# Designing a nanobody against an Acidocella Smr/MutS family protein

The target is an Smr/MutS family protein from an unclassified Acidocella, and the sequence used may be just one domain of it. The site combines a helix face with a neighboring strand and loops, mixing hydrophobic side chains with charged ones and histidines.

Target sequence: ALEGAPAGLDKATWAKFRTQKIRAEARLDLHGHTATHAHAEVRRFLEAAHDLHMRCVEIITGQGEVIARELPHWLNAPGLRPLILAISHPHARNRGAVRVLLRRIRA

Starting nanobody (VHH, 113 residues): DVQLVESGGGLVQPGGSLRLSCAASESIARYDLMAWYRQGPGEQRELVAVITSDGNPRYADSVKGRFTISRDNAKNMVYLLMSNLRPEDTAVYYCNRLGRDPWGQGTQVTVSS

A model of the two together, with the target as the first chain:
């Protein structure tokens, strides 16, 4: 899974990411979306964020447990996983938000 | 749901400037990313710039330093100020909520030497 210290990510970067010292540069709020629409939104958001060289972004799933449960699966899919270095929940009590650390674009 | 209407395009010489406008039919304050895209002749539509609800912009490498995206949530407007225009900036420019259908008609920008 994408949680936990990922292979190939140095300890200092992982520690900064987990403790939110890497700022989220954009946020996607999925409140009020169906799971189908939310999935499409997540794909478009992460592709745009990666193409525009953002390092860290946040996805807010809200109170809908379906979207929160499904989001890790969407992030692990072949279309999105190559864009992602790591994910983290910013607060254990607030599982309605996920931070995503993105891979850098290589020429 | 939201309808977006682009305007402000035109014919301009290289090195010139244009300001594009995007009027939304409803409040955009809660939309996380608003974007400008462009599509040149025979090309696929490409993302040019985005701006977050908090007003934080990001740009494609090809336009960074020359274009400025902004938004006015109170007026439901998104803008793209284009400076130092080059012939390769010639395209139909679209305002969009991050690639969602449907797309507006766009506004043509032609940079001709």
């Amino acid at each position: 899974a994408l949680e936990g210290a990922p292979a190939g990510l140095d300890k200092a970067t992982w520690a900064k990411f987990r403790t939110q010292k890497i700022r989220a540069e954009a946020r996607l709020d999925l409140h009020g979306h169906t799971a189908t629409h939310a999935h499409a939104e997540v794909r478009r958001f992460l592709e745009a964020a990666h193409d525009l060289h953002m390092r860290c972004v946040e996805i807010i799933t809200g109170q809908g447990e379906v979207i929160a449960r499904e989001l890790p699966h969407w992030l692990n899919a072949p279309g999105l996983r190559p864009l992602i270095l790591a994910i983290s929940h910013p607060h254990a009590r607030n599982r309605g938000a996920v931070r995503v650390l993105l891979r850098r674009i290589r020429a | 749901d939201v309808q977006l209407v682009e305007s402000g395009g035109g014919l301009v010489q290289p090195g010139g400037s244009l300001r594009l406008s995007c009027a939304a039919s409803e409040s955009i304050a809660r939309y996380d990313l608003m974007a400008w895209y462009r599509q040149g002749p025979g090309e696929q539509r490409e993302l040019v710039a985005v701006i977050t609800s908090d007003g934080n912009p990001r740009y494609a490498d090809s336009v960074k330093g020359r274009f400025t995206i902004s938004r006015d949530n109170a007026k439901n407007m998104v803008y793209l100020l284009m400076s130092n225009l080059r012939p390769e900036d010639t395209a139909v420019y679209y305002c969009n909520r991050l690639g969602r259908d449907p797309w507006g008609q766009g506004t043509q920008v032609t940079v001709s030497s």

Every structure and binding outcome here is a computer prediction, not a measurement. Numbering is sequential along each chain, with no antibody scheme. Target residues are labeled as such, and all others belong to the nanobody.

## CDR1 and the target's strand

Step 1. Looking at D32->R in CDR1, the predicted binding verdict is strongly unfavorable. D32 rests against target R27, whereas the mutant cannot be placed reliably. Putting one arginine beside another probably turns attraction into repulsion. The starting design remains the current lead.

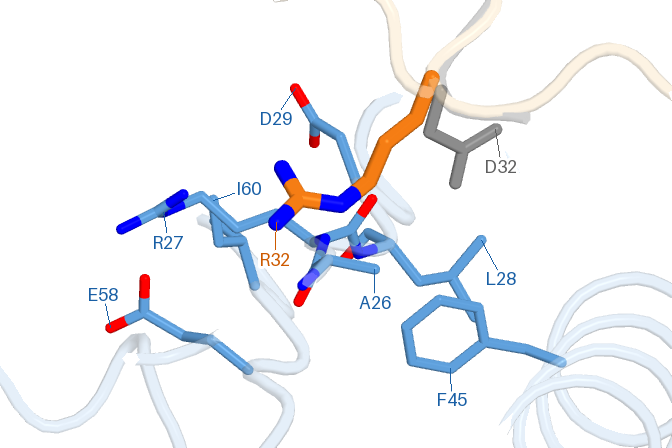
D32->R overlaid on the earlier pose near target R27, L28 and D29, with the old side chain gray, the new one orange and target residues blue. Dashes in these pictures mark polar contacts in a single prediction; the discussion ignores those that don't recur across predictions.

Step 2. For R30->Y in CDR1, predicted binding to the target is lower. R30 only grazes target D29, yet the tyrosine variant has no dependable pose. Opposite charges attract even without close packing, which may be what is lost. R30 stays.

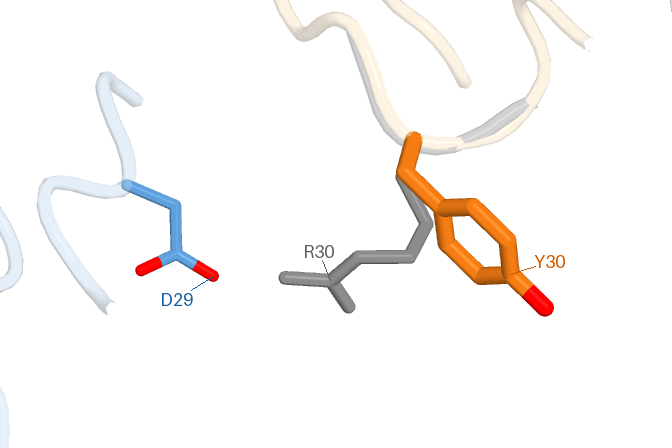
R30->Y overlaid on the earlier pose beside target D29.

## Around the hydrophobic patch

Step 3. Benchmarked against the current lead, the CDR2 variant Y59->G ranks higher for predicted binding and is carried forward. Both residues merely brush target L52, but neighboring R58 gains hydrogen bonds to the backbone of target L52 and H53. That suggests a local adjustment, though it does not establish why the design improves.

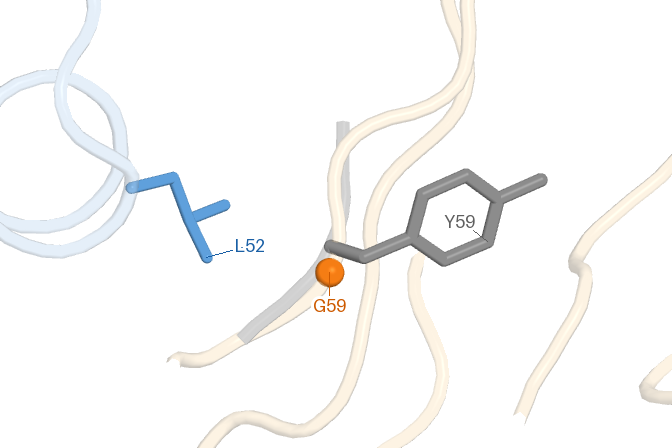
Y59->G beside target L52.

Step 4. When L98->W is introduced in CDR3, the modelled complex is much weaker. In the current lead, L98 lies against target F45, and with tryptophan no convincing pose emerges. The large indole presumably does not fit the loop as it sits here, so leucine is retained.

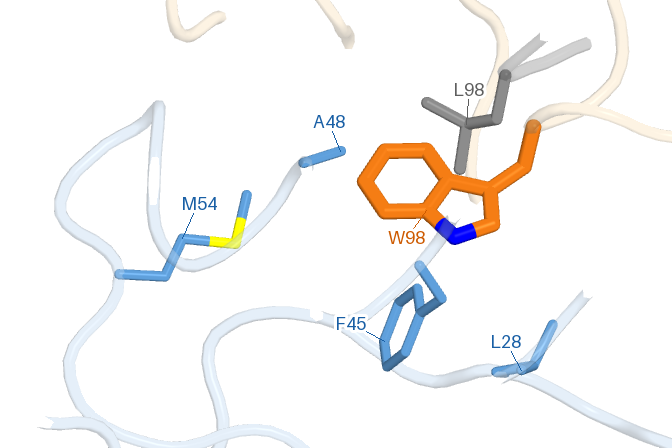
L98->W with target L28, F45, A48 and M54.

Step 5. Looking at L33->F in CDR1, the computed verdict is strongly unfavorable. Phenylalanine contacts target A26 and F45 just as leucine does, but D32 loses its packing against target R27. A plausible reading is that the rigid ring is accommodated at its neighbor's expense.

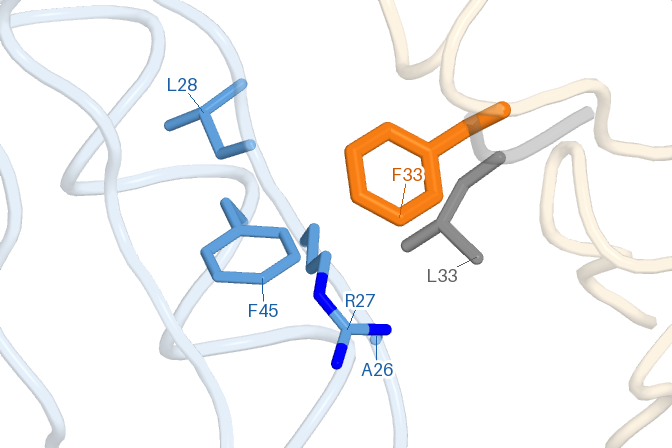
L33->F with target A26, R27, L28 and F45.

Step 6. For G59->F in CDR2, predicted binding holds about steady, and glycine stays. Phenylalanine also only skims target L52, while R58 loses its hydrogen bonds to the backbone of target L52 and H53. Since this costs little, neither those bonds nor glycine's small size readily accounts for step 3. The contacts leave that gain unexplained.

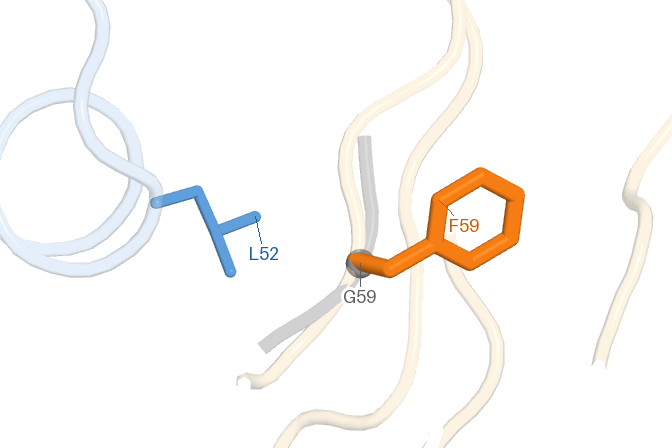
G59->F beside target L52.

Step 7. Compared with the current lead, the CDR2 variant R58->V ranks lower for predicted binding. Valine still meets target L52 and M54, but the pose shifts, and the salt bridge to target E25 disappears along with the hydrogen bonds to the target backbone. Given step 6, the salt bridge is the likelier loss to matter.

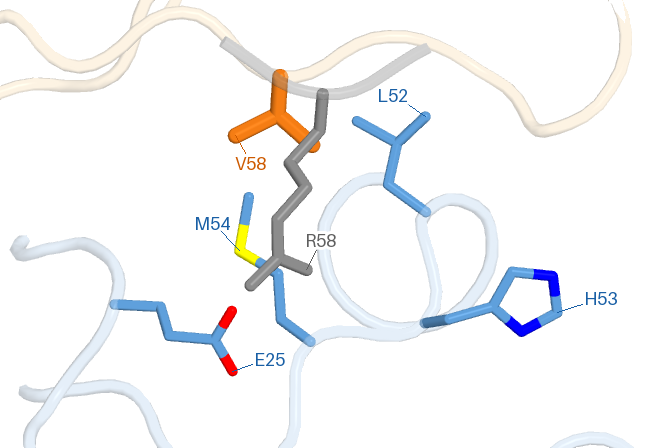
R58->V with target E25, L52, H53 and M54.

Step 8. When L33->I is introduced in CDR1, the complex is predicted to be weaker. Isoleucine keeps the contact with target F45 but loses target A26. It has leucine's size and branches closer to the backbone, so together with step 5 this suggests that shape matters here as well as hydrophobicity.

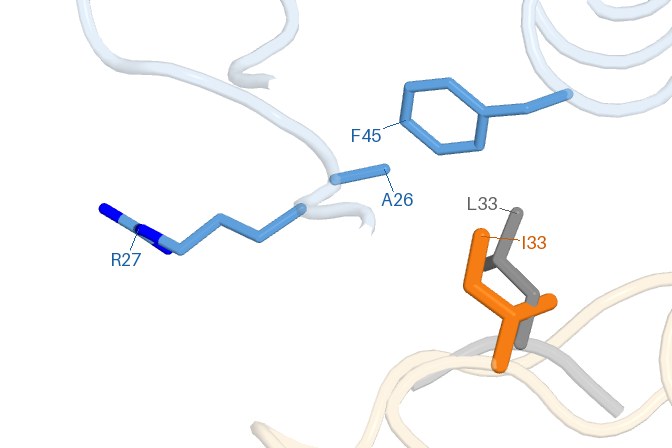
L33->I with target A26, R27 and F45.

Step 9. Looking at V50->N in CDR2, the predicted effect on binding is very unfavorable. Valine sits against target L52, and the asparagine variant finds no reliable binding position. Burying an amide against leucine probably costs it hydrogen bonds to water with nothing to replace them. The current lead still carries only Y59->G.

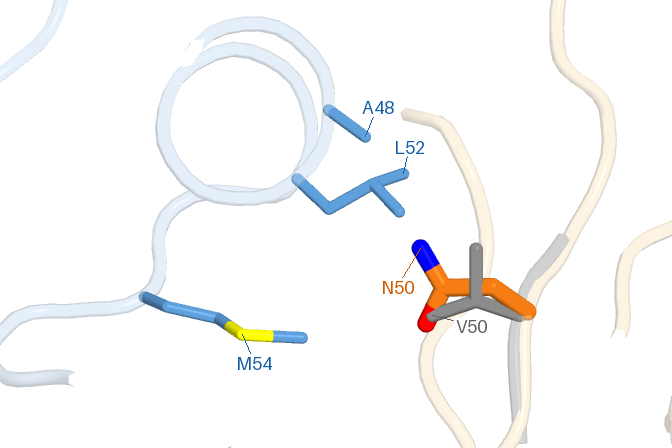
V50->N overlaid on the earlier pose near target A48, L52 and M54.

## CDR3 and the target's helix

Step 10. For R97->T/G99->K/R100->W in CDR3, predicted binding is higher, and this variant becomes the current lead. Position 97 has no persistent target contact before or after. Where G99 hardly reaches target R44, K99 lies against target L28 and E41, hydrogen bonds to the backbone of target D29, and uses its own backbone to bond to target R44.

At position 100, arginine's packing and salt bridge with target E41 give way to a hydrogen bond from the nanobody's backbone. The tryptophan also rests on target H37 and A40 and hydrogen bonds to that histidine. The pose shifts, separating T52 from target A26 and L98 from target F45. Broader coverage of the helix may outweigh these losses, but this step cannot credit any single mutation.

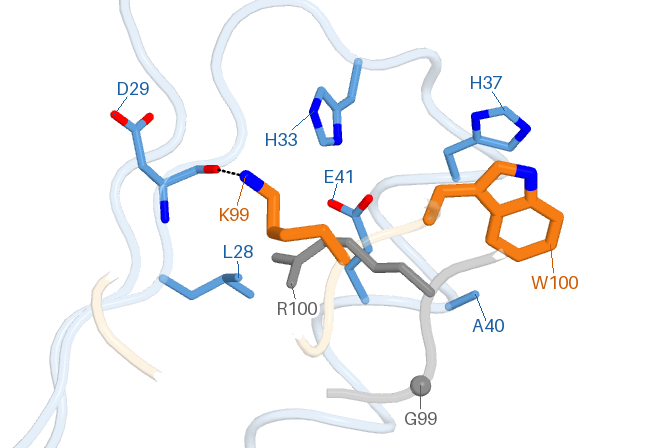
R100->W and G99->K near target L28, D29, H37, A40 and E41, with the old binder overlaid on the new pose.

Step 11. Set against the current lead, the CDR3 variant K99->S ranks lower for computed binding. Serine preserves the contact with target E41 and the backbone hydrogen bond to target R44, but no longer reaches target L28 or D29. A new contact between L33 and target M54 does not compensate. Lysine's reach appears useful in this loop, and it stays.

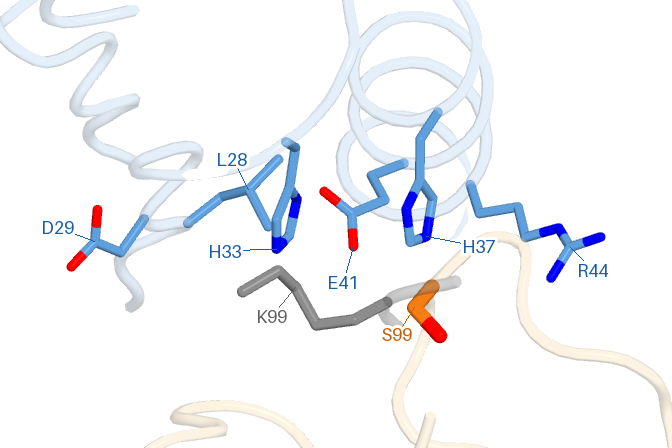
K99->S with target L28, D29, E41 and R44.

Step 12. When L98->W is introduced into this version of CDR3, the modelled complex is tighter, and the mutation joins the current lead. Leucine's packing here is limited to target R44. Tryptophan spreads across target L28, E41, R44, F45 and A48, and its backbone hydrogen bonds to target H33. A broad indole can cover both hydrophobic residues and the carbon stems of charged ones.

Framework Y37 and the T97 backbone also gain hydrogen bonds to target R44. Meanwhile, K99 lets go of target L28 and D29, and R58 loses its bond to the backbone of target H53. The same mutation fares very badly in step 4, so the altered loop and pose from step 10 probably make room for it. A rejected mutation can be worth retesting once its neighbors change.

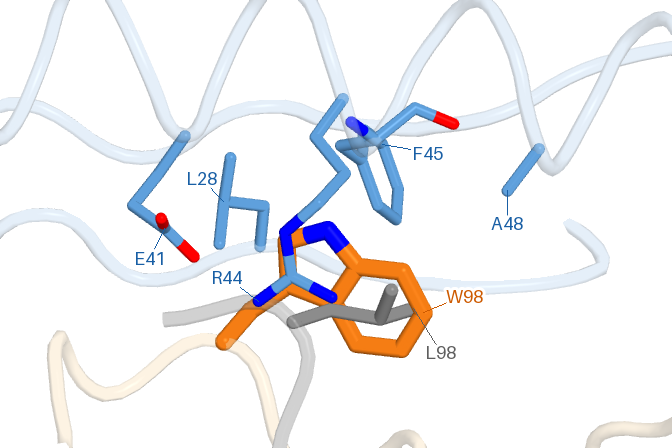
L98->W with target L28, E41, R44, F45 and A48.

## CDR2 and the charged rim

Step 13. Looking at G55->N in CDR2, the predicted verdict is neutral. Neither residue makes lasting contact with the target, so the added amide seems to have no partner there. Glycine is kept.

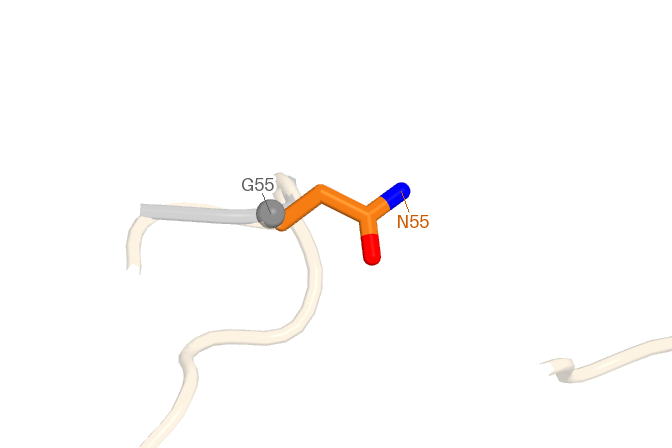
G55->N, with no target residue near enough to be drawn.

Step 14. For R58->K in CDR2, expected binding is about level. Lysine retains the salt bridge to target E25 and the packing against target L52 and M54, dropping the hydrogen bond to the backbone of target L52. Alongside the valine result, this points to a long, positive side chain as the important feature. The current lead keeps arginine.

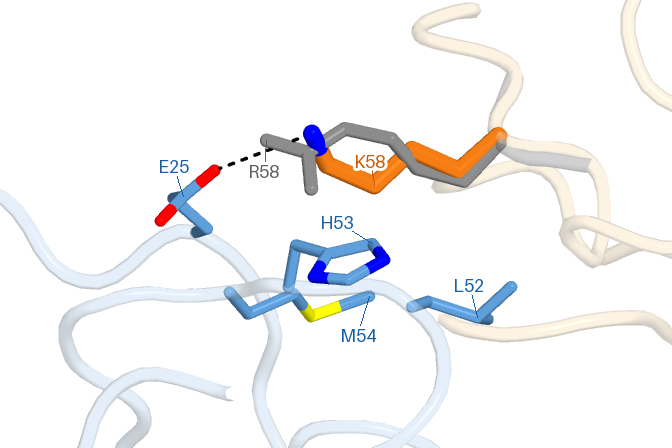
R58->K with target E25, L52, H53 and M54.

Step 15. Benchmarked against the current lead, the CDR2 variant D54->E ranks about equally for predicted binding and is not adopted. Aspartate has no stable target contact, while the longer glutamate forms a salt bridge with target R23. The costs of shedding water and ordering flexible side chains may cancel that attraction.

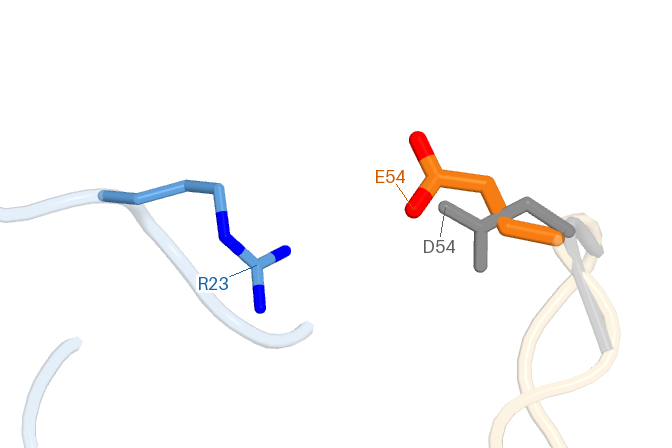
D54->E beside target R23.

## CDR3 and CDR1 across helix and strand

Step 16. When N96->P is introduced at the base of CDR3, the predicted complex is far weaker. N96 hydrogen bonds to target R44, whereas proline makes no sustained target contact. The pose moves, breaking the hydrogen bonds from Y37 to target R44 and from D32 to the backbone of target R27, and pulling L33 off target A26.

W98 picks up target R43 and D32 picks up target L28, but D32 also ends up near the like-charged target E41. Proline both removes the side-chain amide and restricts the backbone, which could explain why the disruption spreads so far.

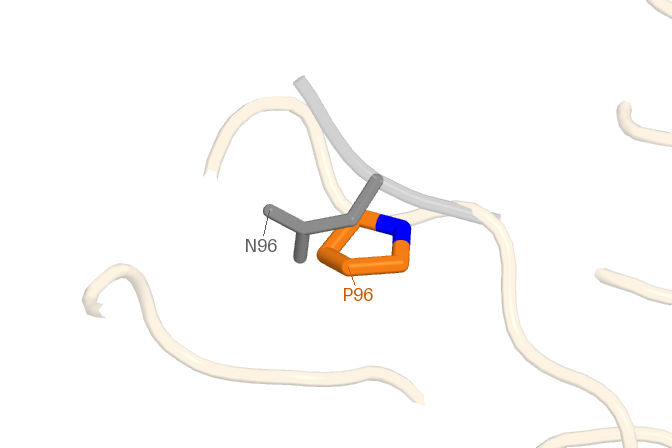
N96->P with the old binder overlaid on the new pose and no target residue near enough to be drawn.

Step 17. Looking at D32->L/N56->I/W98->I, which spans all three CDRs, the computed verdict is strongly unfavorable. In the current lead, D32 packs against target R27 and hydrogen bonds to its backbone, W98 covers the helix face, and N56 has no consistent contact. The variant cannot be positioned with confidence. Losing the aspartate's polarity or the indole's breadth could be responsible, but the effects cannot be separated.

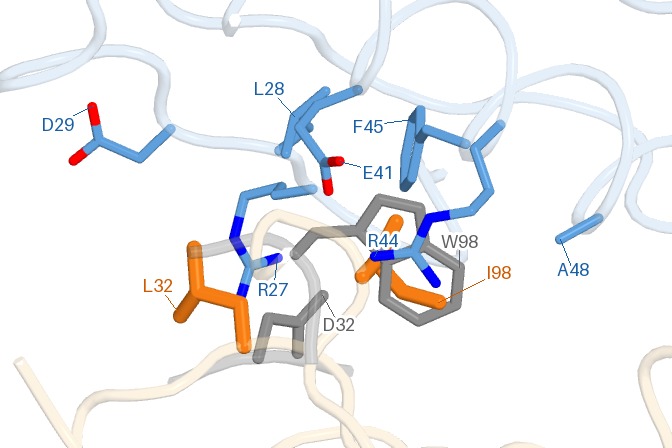
W98->I and D32->L overlaid on the earlier pose near target R27, L28, E41, R44 and F45.

Step 18. For D32->S/L33->Y/W100->Y in CDR1 and CDR3, predicted binding is much lower. The mutations replace the residues that meet target R27 (D32), target A26 and F45 (L33), and target H37 and E41 (W100), and no trustworthy pose results. Earlier steps make the lost charge at 32 and the ring at 33 reasonable suspects. Whether tyrosine alone would be tolerated at 100 remains unknown.

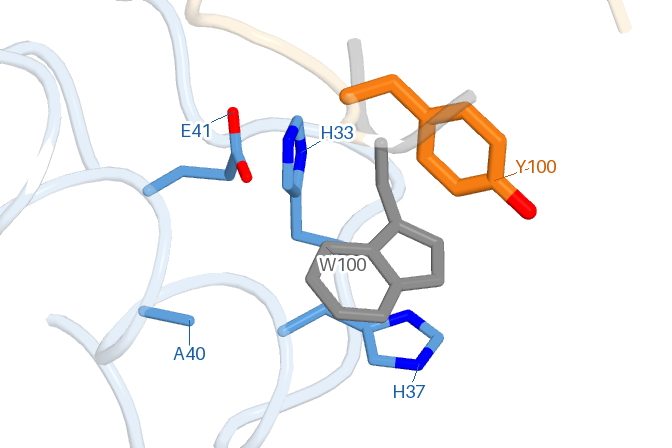
W100->Y overlaid on the earlier pose near target H33, H37, A40 and E41.

## The whole interface

The best design overall comes from step 12 and carries Y59->G/R97->T/L98->W/G99->K/R100->W. Its predicted binding is far better than the starting design's, and its interface is modelled with confidence.

Final sequence: DVQLVESGGGLVQPGGSLRLSCAASESIARYDLMAWYRQGPGEQRELVAVITSDGNPRGADSVKGRFTISRDNAKNMVYLLMSNLRPEDTAVYYCNTWKWDPWGQGTQVTVSS

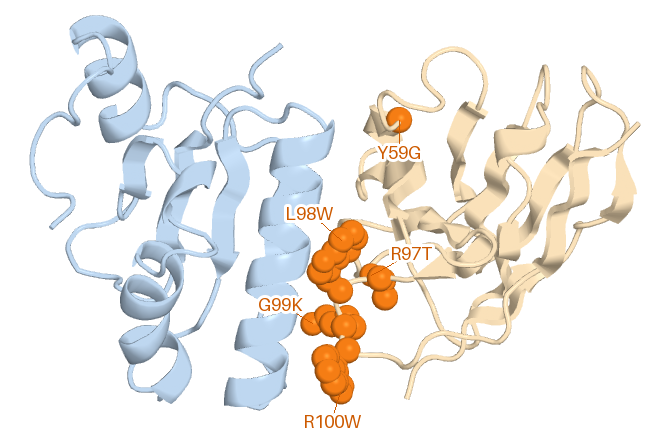
The final complex, with the target pale blue, the nanobody pale orange and side chains that differ from the start as orange spheres.

Along the target's helix, the predictions favor broad aromatic packing supported by hydrogen bonds. W98 covers the surface around target F45, but is favored only in the loop containing T97, K99 and W100. W100 meets target H37, while Y37, N96 and the T97 backbone hold target R44. Lysine beats serine at 99, although that comparison is made with leucine at 98.

Along the strand, they favor an acidic D32 beside target R27, leucine's shape at 33, and arginine over tyrosine at 30. Around target L52, the preferred design has hydrophobic V50 and a long, positive residue at 58, either arginine or lysine, reaching target E25. Framework L47 contacts target A48 and L52, and D61 hydrogen bonds to target H53, though neither position is tested by mutation. Positions 54 and 55 tolerate the changes tried, and 59 accepts glycine or phenylalanine.

The predictions argue against reversing the charge at 32, an aromatic or beta-branched residue at 33, a polar amide at 50, a short, uncharged side chain at 58, and proline at 96.